Side-chain replacements in a minibinder against a Prevotellaceae Ig-like protein

The binder covered a surface built mostly from loops, rich in acidic side chains and bearing two tryptophans. This surface belonged to a bacterial group 2 Ig-like protein from Prevotellaceae, and the sequence used may be one domain of it. All structures and binding changes were computed by a predictive model, with nothing measured at the bench.

Target: MIKTMKYIGKIIVFSISALAIFSSCDSYDRTEVTNEIYVNKSSLTLFVGQKDTLLLSPTSGSTAEWTVSDTDVASVENGVVTAIGAGNTNITVKRGNATFTIAVKVTEKYALTDITLTASTLFGDYVVELLPGQSKKVEASMVPGNANDVAVTDYAWWSDDESIARVYADGTVIGVKEGTAKIHYRRGTIVKDVSVYVSSTNPFRGPHVLSKDAVIELPFIDFDFGGKDVAWHDTSAGDEGGGNYRTSYGDNNSKDVDVEGTRNIGWTADGEWLVYTLDVKDAGIYTMDVKVSGNGGQMHFELDGADATGTLSIPATGGWGDFQYKVSCDIEMTKGRHKLKVCMDKAAYNLQYMKFTFAE

Starting binder (86 residues): MSEESEEAARRVIKPIKKLKRMIEDGADPESIANYYDQIDSKFGDNGFDKELIIKLVEMDDEDMEEEVKRRVSEGDISPENLFEED

Predicted starting complex, target first:
């Protein structure tokens, strides 16, 4: 006796002696068909409206009879299965007294349309701000929340520069070193970018926004929080000069910087520098005009650690109180957060304002 | 001394301490000269000459501060023409 369950593709059991006794008269029919059933799948998972084909072999077999236990869930025609409604059903194929059953699960499709991240935004872009060595967890959420057409394992996090920022599979972002790096999250075909800013400095009385729609006049006395050799470098020792301007805004770590009232940086010396955080809304070329006074000298500016201006000559003015816009240069900036450093190459001058105007 | 005189003294003490520190730290001679020229440019009309600035730089900090405070309080030096709003 040959059972359909014993035709699992590897068992060929011929009870020739028993079958020859009971079936010898029918062996000469040239139209003889077999009742063997081999189907390419034993289960299906489909979204409503989706089709799939069950392939039945051998093709020379007797006429197949297909049935569905719940026609509200699925239908079948010549092995072609159509998903009709959410639920579970069975499809049964028969050849004579042989049967095979295919389990069918049908679900409503909720397509993934977007991803949201638990990161902050800057001008509509995702950002993460970290100190060196700090970490934050970024979580991703599907839109809609019940989306079901992307496998749970079909995602990735990666960083464009692991020497600056790293991200782990669980969304933990680590700031490694001062700088900026993009990290990325992909779920299915959707990719989200995140700019990671790793820095020990923060804007003083910021944000300082550069855009095509406004001219900004940034006081030199509004250099970043961060303290000595992080946000500024000054050769003064134990100095409590510069009045109380910075301390009035909670900066007790910049006493050595020569802030004169609320007006200017003064008493400049060769090799001193100050850092400023800029938030650039519109990428492009900005004209920076610098308001100075005094005897003249030289300076340069660095953007994100690279020389952005070359050496700028500062002409003398009519005196230490005679502030004039006497220095001008162009700086190309990309969208996002940047660190601008003024480097006082040769004293002596006072520094009052940096005025940024979008040029192109 | 009055609060106004102490502020005036600080405005003189601070740049002189900075010059002193630059010399002690072995800053480049051109940088020291540039910074001295800034002091001379700002103080020259206020009772400071080169000889006085050299003396102040050669004092220890405590003696230098006391000497500046004394000269300000006695009117021997006049820092009211420095850049700040006063």

At the start, the binder's first two helices lay around the target's Trp267. Helix 1 presented lysines to an acidic patch, while helix 2 reached the target's Asp270 and Trp320. Each design was made from the best one so far, called the template, and compared with it.

1. Binder lysine 14 was changed to glutamate, and phenylalanine 83 to glycine. Lys14, in helix 1, had rested against the target's Asp239 and Gly241 and formed salt bridges with Asp239 and Asp258. Phe83, in helix 5, had only grazed the target's Glu260 and Arg263. The predicted effect on binding, judged against the template, was a large reduction. The model could not place this binder with confidence. A carboxylate facing aspartates would probably be repelled, and glycine may have loosened helix 5, but the two effects could not be separated.

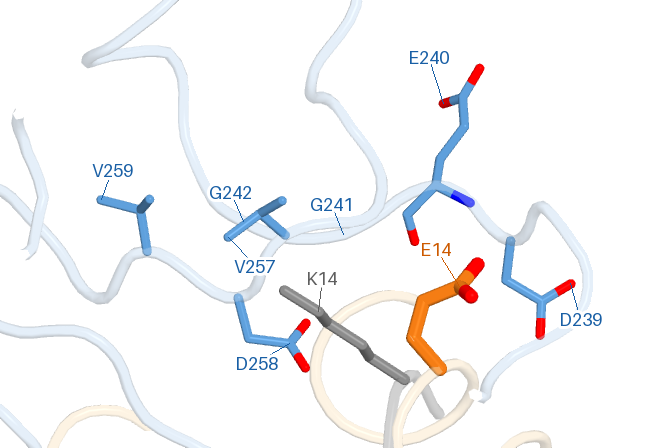
Lysine 14 to glutamate near the target's Asp239, Gly241 and Asp258, with the old side chain gray, the new one orange and target residues blue. In every panel, a dashed line is a polar contact in that particular model; only those that persist from model to model count as bonds in the text.

2. Binder proline 15, which sat in helix 1 against the target's Trp267, was changed to arginine. The model expected binding to fall. Arg15 kept the tryptophan contact and gained a salt bridge to the target's Asp258, but the binder shifted. Among other changes, its Glu30 lost a salt bridge to the target's Lys346, and its Asn34 a hydrogen bond to the target's Asp270. The compact proline may have fitted this spot better than a long side chain, even one of complementary charge.

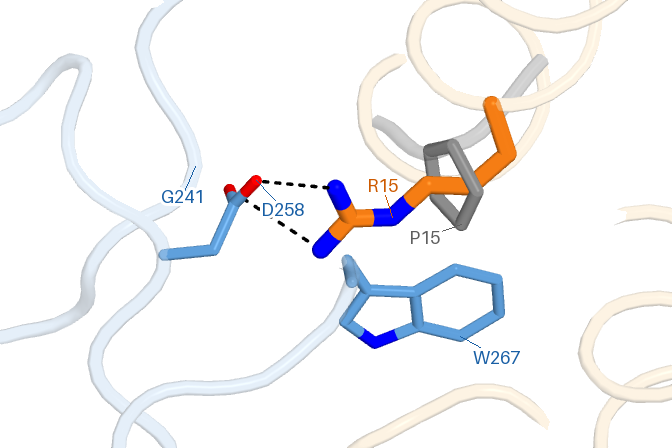
Proline 15 to arginine, with the target's Gly241, Asp258 and Trp267.

3. Glutamate 85, in the binder's C-terminal tail, was changed to threonine. It had made only slight contact with the target's Arg263. In the modelled complex, this was an affinity-reducing replacement. Thr85 remained at the fringe of that arginine, and binder Lys42 gained a salt bridge to the target's Glu260. The contacts did not explain the decline, although a loose attraction between the acidic tail and the arginine may have weakened.

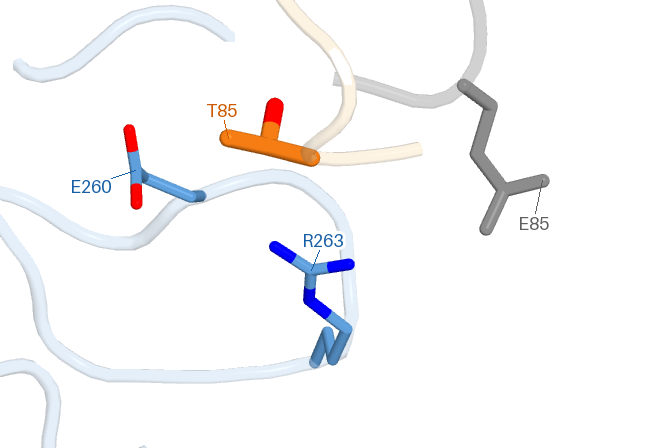
Glutamate 85 to threonine near the target's Glu260 and Arg263, with the old binder laid onto the new pose.

4. In binder helix 1, proline 15 was changed to aspartate and lysine 18 to proline. Pro15 had leaned on the target's Trp267. Lys18 had formed salt bridges with the target's Asp234, Asp258 and Glu272, and a hydrogen bond to the Trp267 backbone. With both replacements included, the binder was predicted to underperform the template by a wide margin. No reliable binding mode emerged. Either could have been responsible: aspartate brought negative charge toward an acidic patch, while proline removed a well-paired amine and could have kinked the helix.

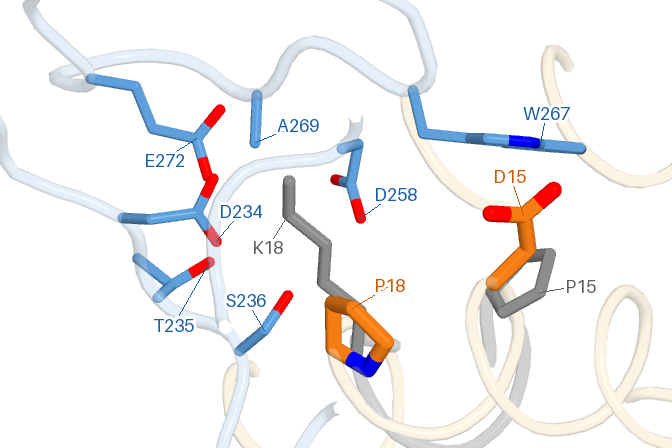
Proline 15 to aspartate and lysine 18 to proline, laid onto the earlier pose beside the target's Asp234, Asp258, Trp267 and Glu272.

5. Binder arginine 21, in helix 1, was changed to threonine. The arginine had brushed the target's Thr235 and Ala237. In the prediction, the variant looked like a much worse binder than the template, and its position on the target was uncertain. Such light contacts did not account for so large a change. Threonine's branched side chain is poorly suited to helices, and the lost positive charge may also have mattered near an acidic surface.

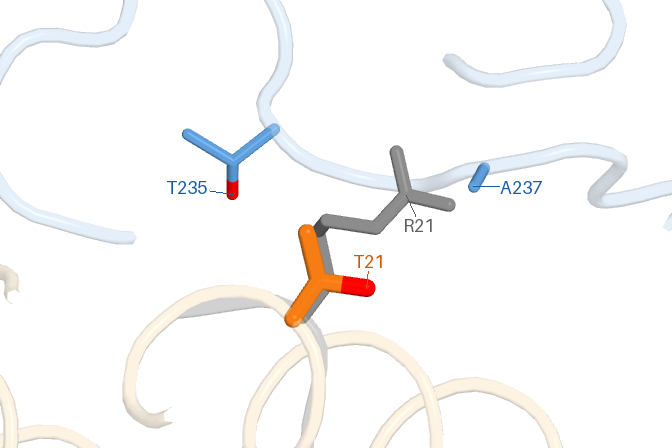
Arginine 21 to threonine, laid onto the earlier pose beside the target's Thr235 and Ala237.

6. Binder serine 31, in helix 2, was changed to asparagine. The serine had nestled against the target's Asp270 and hydrogen-bonded to it. This replacement was predicted to hinder binding severely. The model found no dependable arrangement for the complex. Asparagine can also donate hydrogen bonds, so the likelier difficulty was its greater bulk or different geometry at a close approach.

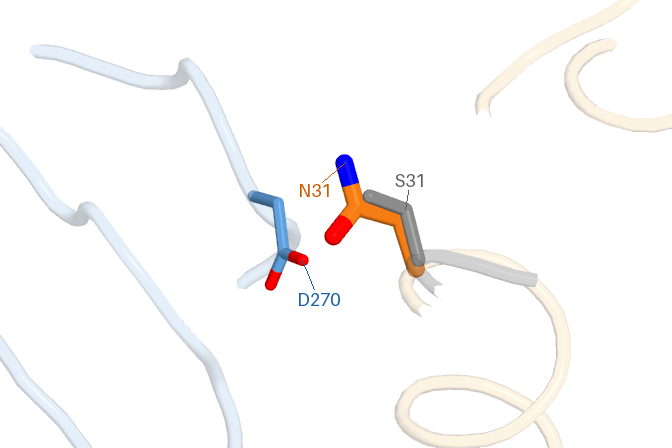
Serine 31 to asparagine, laid onto the earlier pose beside the target's Asp270.

7. Binder lysine 14, the salt-bridge partner of the target's Asp239 and Asp258, was changed to tyrosine. The computed effect on binding was about neutral, and the template was kept. Tyr14 still lay against the target's Asp239 and Gly241, without the salt bridges. Positive charge therefore seemed dispensable here, perhaps because the ring's packing compensated. If this position contributed to the loss in design 1, the added negative charge was the more likely cause.

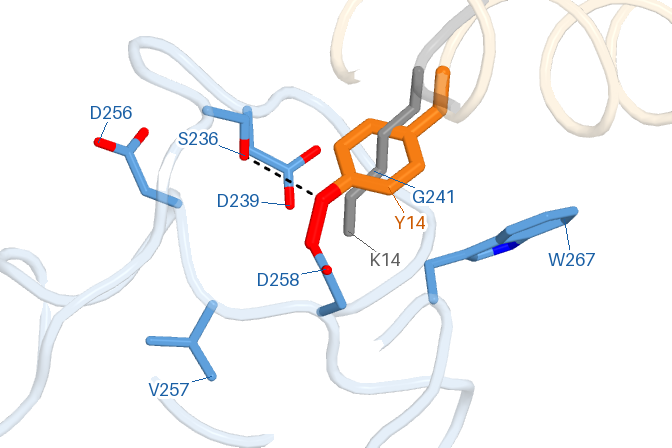
Lysine 14 to tyrosine, with the target's Asp239, Gly241 and Asp258.

8. Binder glutamate 85, at the edge of the target's Arg263, was changed to glutamine. The model expected binding to fall, and it could not settle on a placement for the binder. Glutamine kept nearly the same shape without the charge. Together with design 3, this suggested that the carboxylate mattered, although the sparse contact offered little direct evidence.

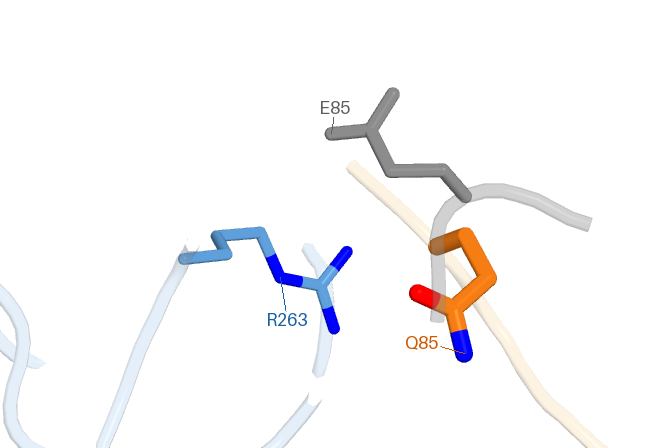
Glutamate 85 to glutamine, laid onto the earlier pose beside the target's Arg263.

9. Binder glutamate 84, another tail residue that skimmed the target's Arg263, was changed to serine. The replacement was predicted to reduce affinity. Ser84 made no persistent contact with the target. Binder Lys42 gained a salt bridge to the target's Glu260, but binder Asp28 came close to the like-charged target Asp270. That repulsion, or the less acidic tail, may have contributed.

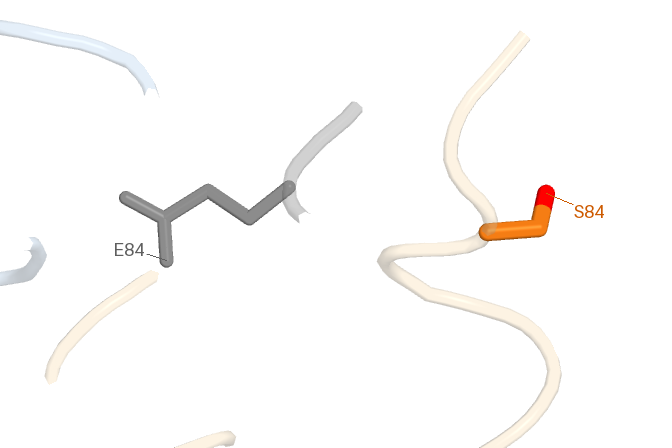
Glutamate 84 to serine, with the old binder laid onto the new pose and no target residue near enough to draw.

10. Binder phenylalanine 83, in helix 5 and lightly touching the target's Glu260 and Arg263, was changed to leucine. With this replacement, the binder was expected to outbind the template, and it became the new template. Leu83 had no lasting target contact, but the binder moved. Its Lys14 gained contact with the target's Ser236 and a hydrogen bond to the Asp256 backbone, and its Arg21 bonded to the target's Thr235 backbone. The benefit was probably indirect, through reseating of helix 1. The binder's Glu30 and Asn34 lost the same interactions as in design 2, so those appeared to be expendable.

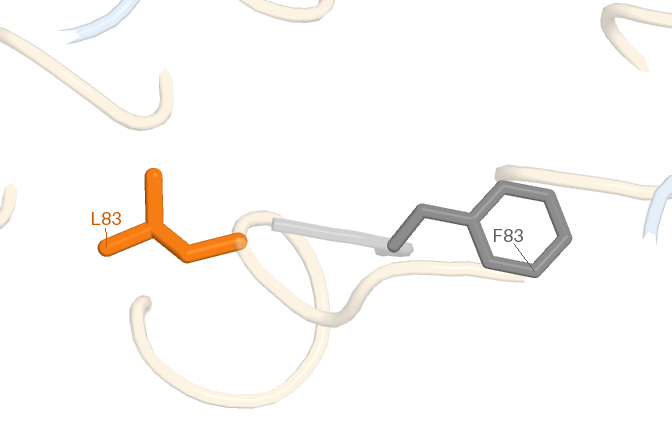
Phenylalanine 83 to leucine, with the old binder laid onto the new pose and no target residue within drawing range.

11. On the Leu83 template, glutamate 85 was changed to histidine and aspartate 86 to serine. Both tail residues had made glancing contact with the target's Arg263, Glu85 also with Glu260 and Gly261, and Asp86 with Trp320. The variant looked like a far worse binder in the model. His85 just reached the target's Glu260 and Trp320, while Ser86 held no regular contact. The binder shifted, and its Lys14 lost the recently gained interactions with the target's Ser236 and Asp256. Neither replacement was isolated, but the result again fitted a preference for an acidic tail.

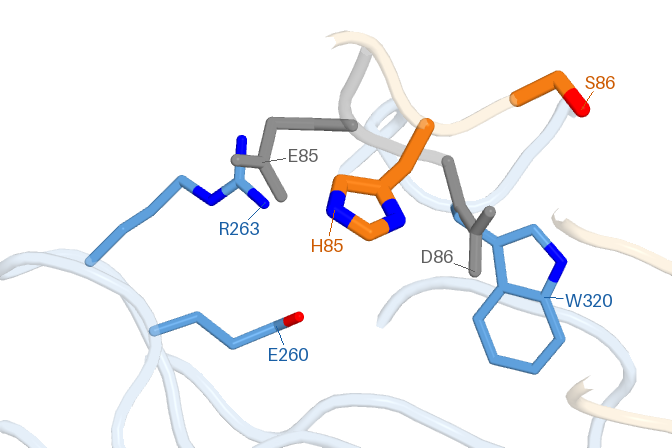
Glutamate 85 to histidine and aspartate 86 to serine near the target's Glu260, Arg263 and Trp320, with the old binder laid onto the new pose.

12. Binder lysine 18 was changed to arginine, and aspartate 37 to glutamate. Lys18 had paired with the target's Asp234, Asp258 and Glu272, bonded to the Trp267 backbone, and touched Ser236 and Ala269. Asp37, in helix 2, had been marginally in contact with the target's Asn295 and Trp320. Together, the replacements were predicted to hinder binding greatly. No trustworthy complex was obtained, although both charges were conserved. The broad guanidinium may not have fitted a site suited to lysine's small amine, but the longer acid could also have been responsible.

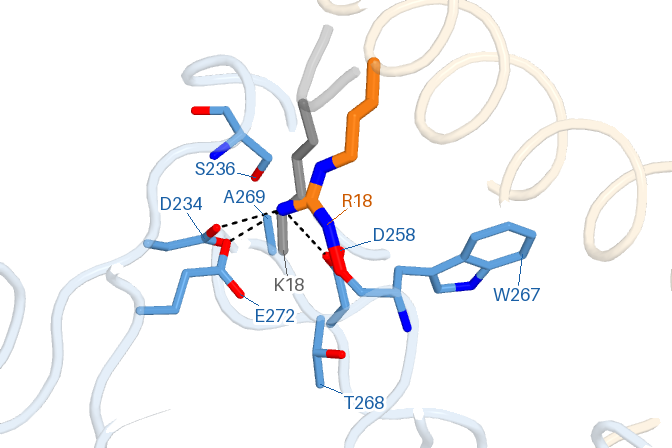
Lysine 18 to arginine among the target's Asp234, Asp258, Trp267 and Glu272.

13. In binder helix 2, tyrosine 35 was changed to phenylalanine and glutamine 38 to lysine. Tyr35 had hydrogen-bonded to the target's Trp267 backbone and contacted Trp267, Thr268, Ala269 and Ala347. Gln38 had lain against the target's Trp267 and Trp320. The predicted effect on binding was an improvement, and both replacements were carried forward. Phe35 rested on the target's Trp267 and Ala348. Lys38 retained both tryptophan contacts and added a salt bridge to the target's Glu260 and a hydrogen bond to Asn350. Binder Asp37 gained hydrogen bonds to the target's Asn295 and Trp320, while binder Lys14 and Met22 lost some packing. Lysine plausibly suited a position needing both a hydrocarbon stem and a charged tip, but the gain could be credited only to the pair.

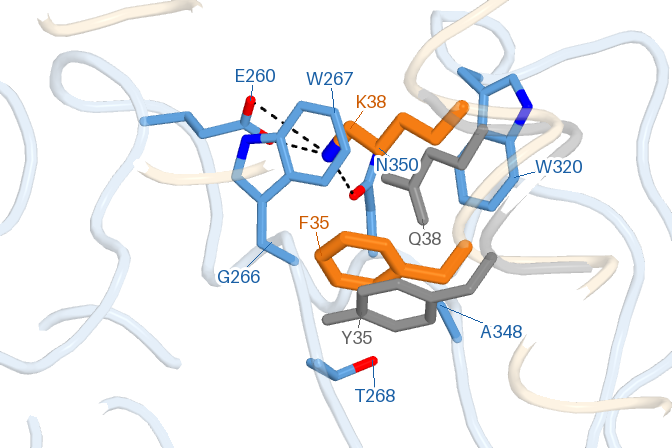
Tyrosine 35 to phenylalanine and glutamine 38 to lysine, with the target's Glu260, Trp267, Trp320, Ala348 and Asn350.

The best design overall was design 13, which carried Phe35, Lys38 and Leu83. It was predicted to bind far better than the starting binder, with a confidently modelled interface.

Final binder: MSEESEEAARRVIKPIKKLKRMIEDGADPESIANFYDKIDSKFGDNGFDKELIIKLVEMDDEDMEEEVKRRVSEGDISPENLLEED

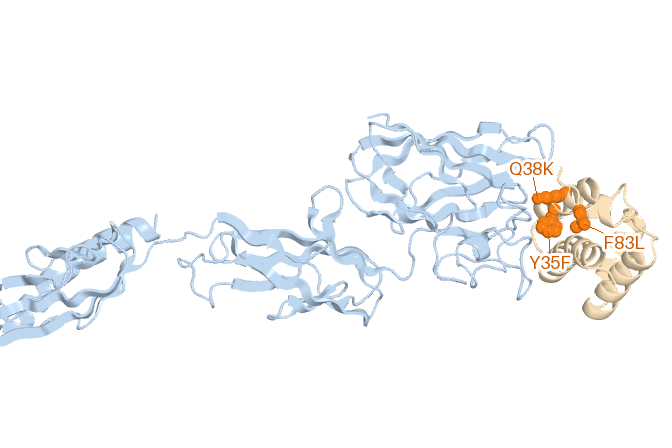
The whole final complex, with the target pale blue, the binder pale orange and the side chains that differ from the start as orange spheres.

The predictions favored a binder that surrounded the target's Trp267 with nonpolar surface, supplied here by Pro15, Phe35, Ile39, Phe43 and the stems of Lys38 and Lys42. The target's acids were met by binder lysines: Lys18 at Asp234, Asp258 and Glu272, Lys17 at Asp239, Lys14 at Asp258, and Lys38 at Glu260. Binder position 14 also tolerated tyrosine. Small polar side chains served helix 2, with Ser31 bonding to the target's Asp270 and Asp37 to its Asn295 and Trp320. At the binder's periphery, the model preferred Arg21, Leu83 and an acidic tail near the target's Arg263.

The predictions argued against arginine at binder position 15, threonine at 21, asparagine at 31, and removal of the tail's negative charges. Acids at 14 or 15, proline or arginine at 18, glutamate at 37 and glycine at 83 also warranted caution, although each was tried only alongside another replacement.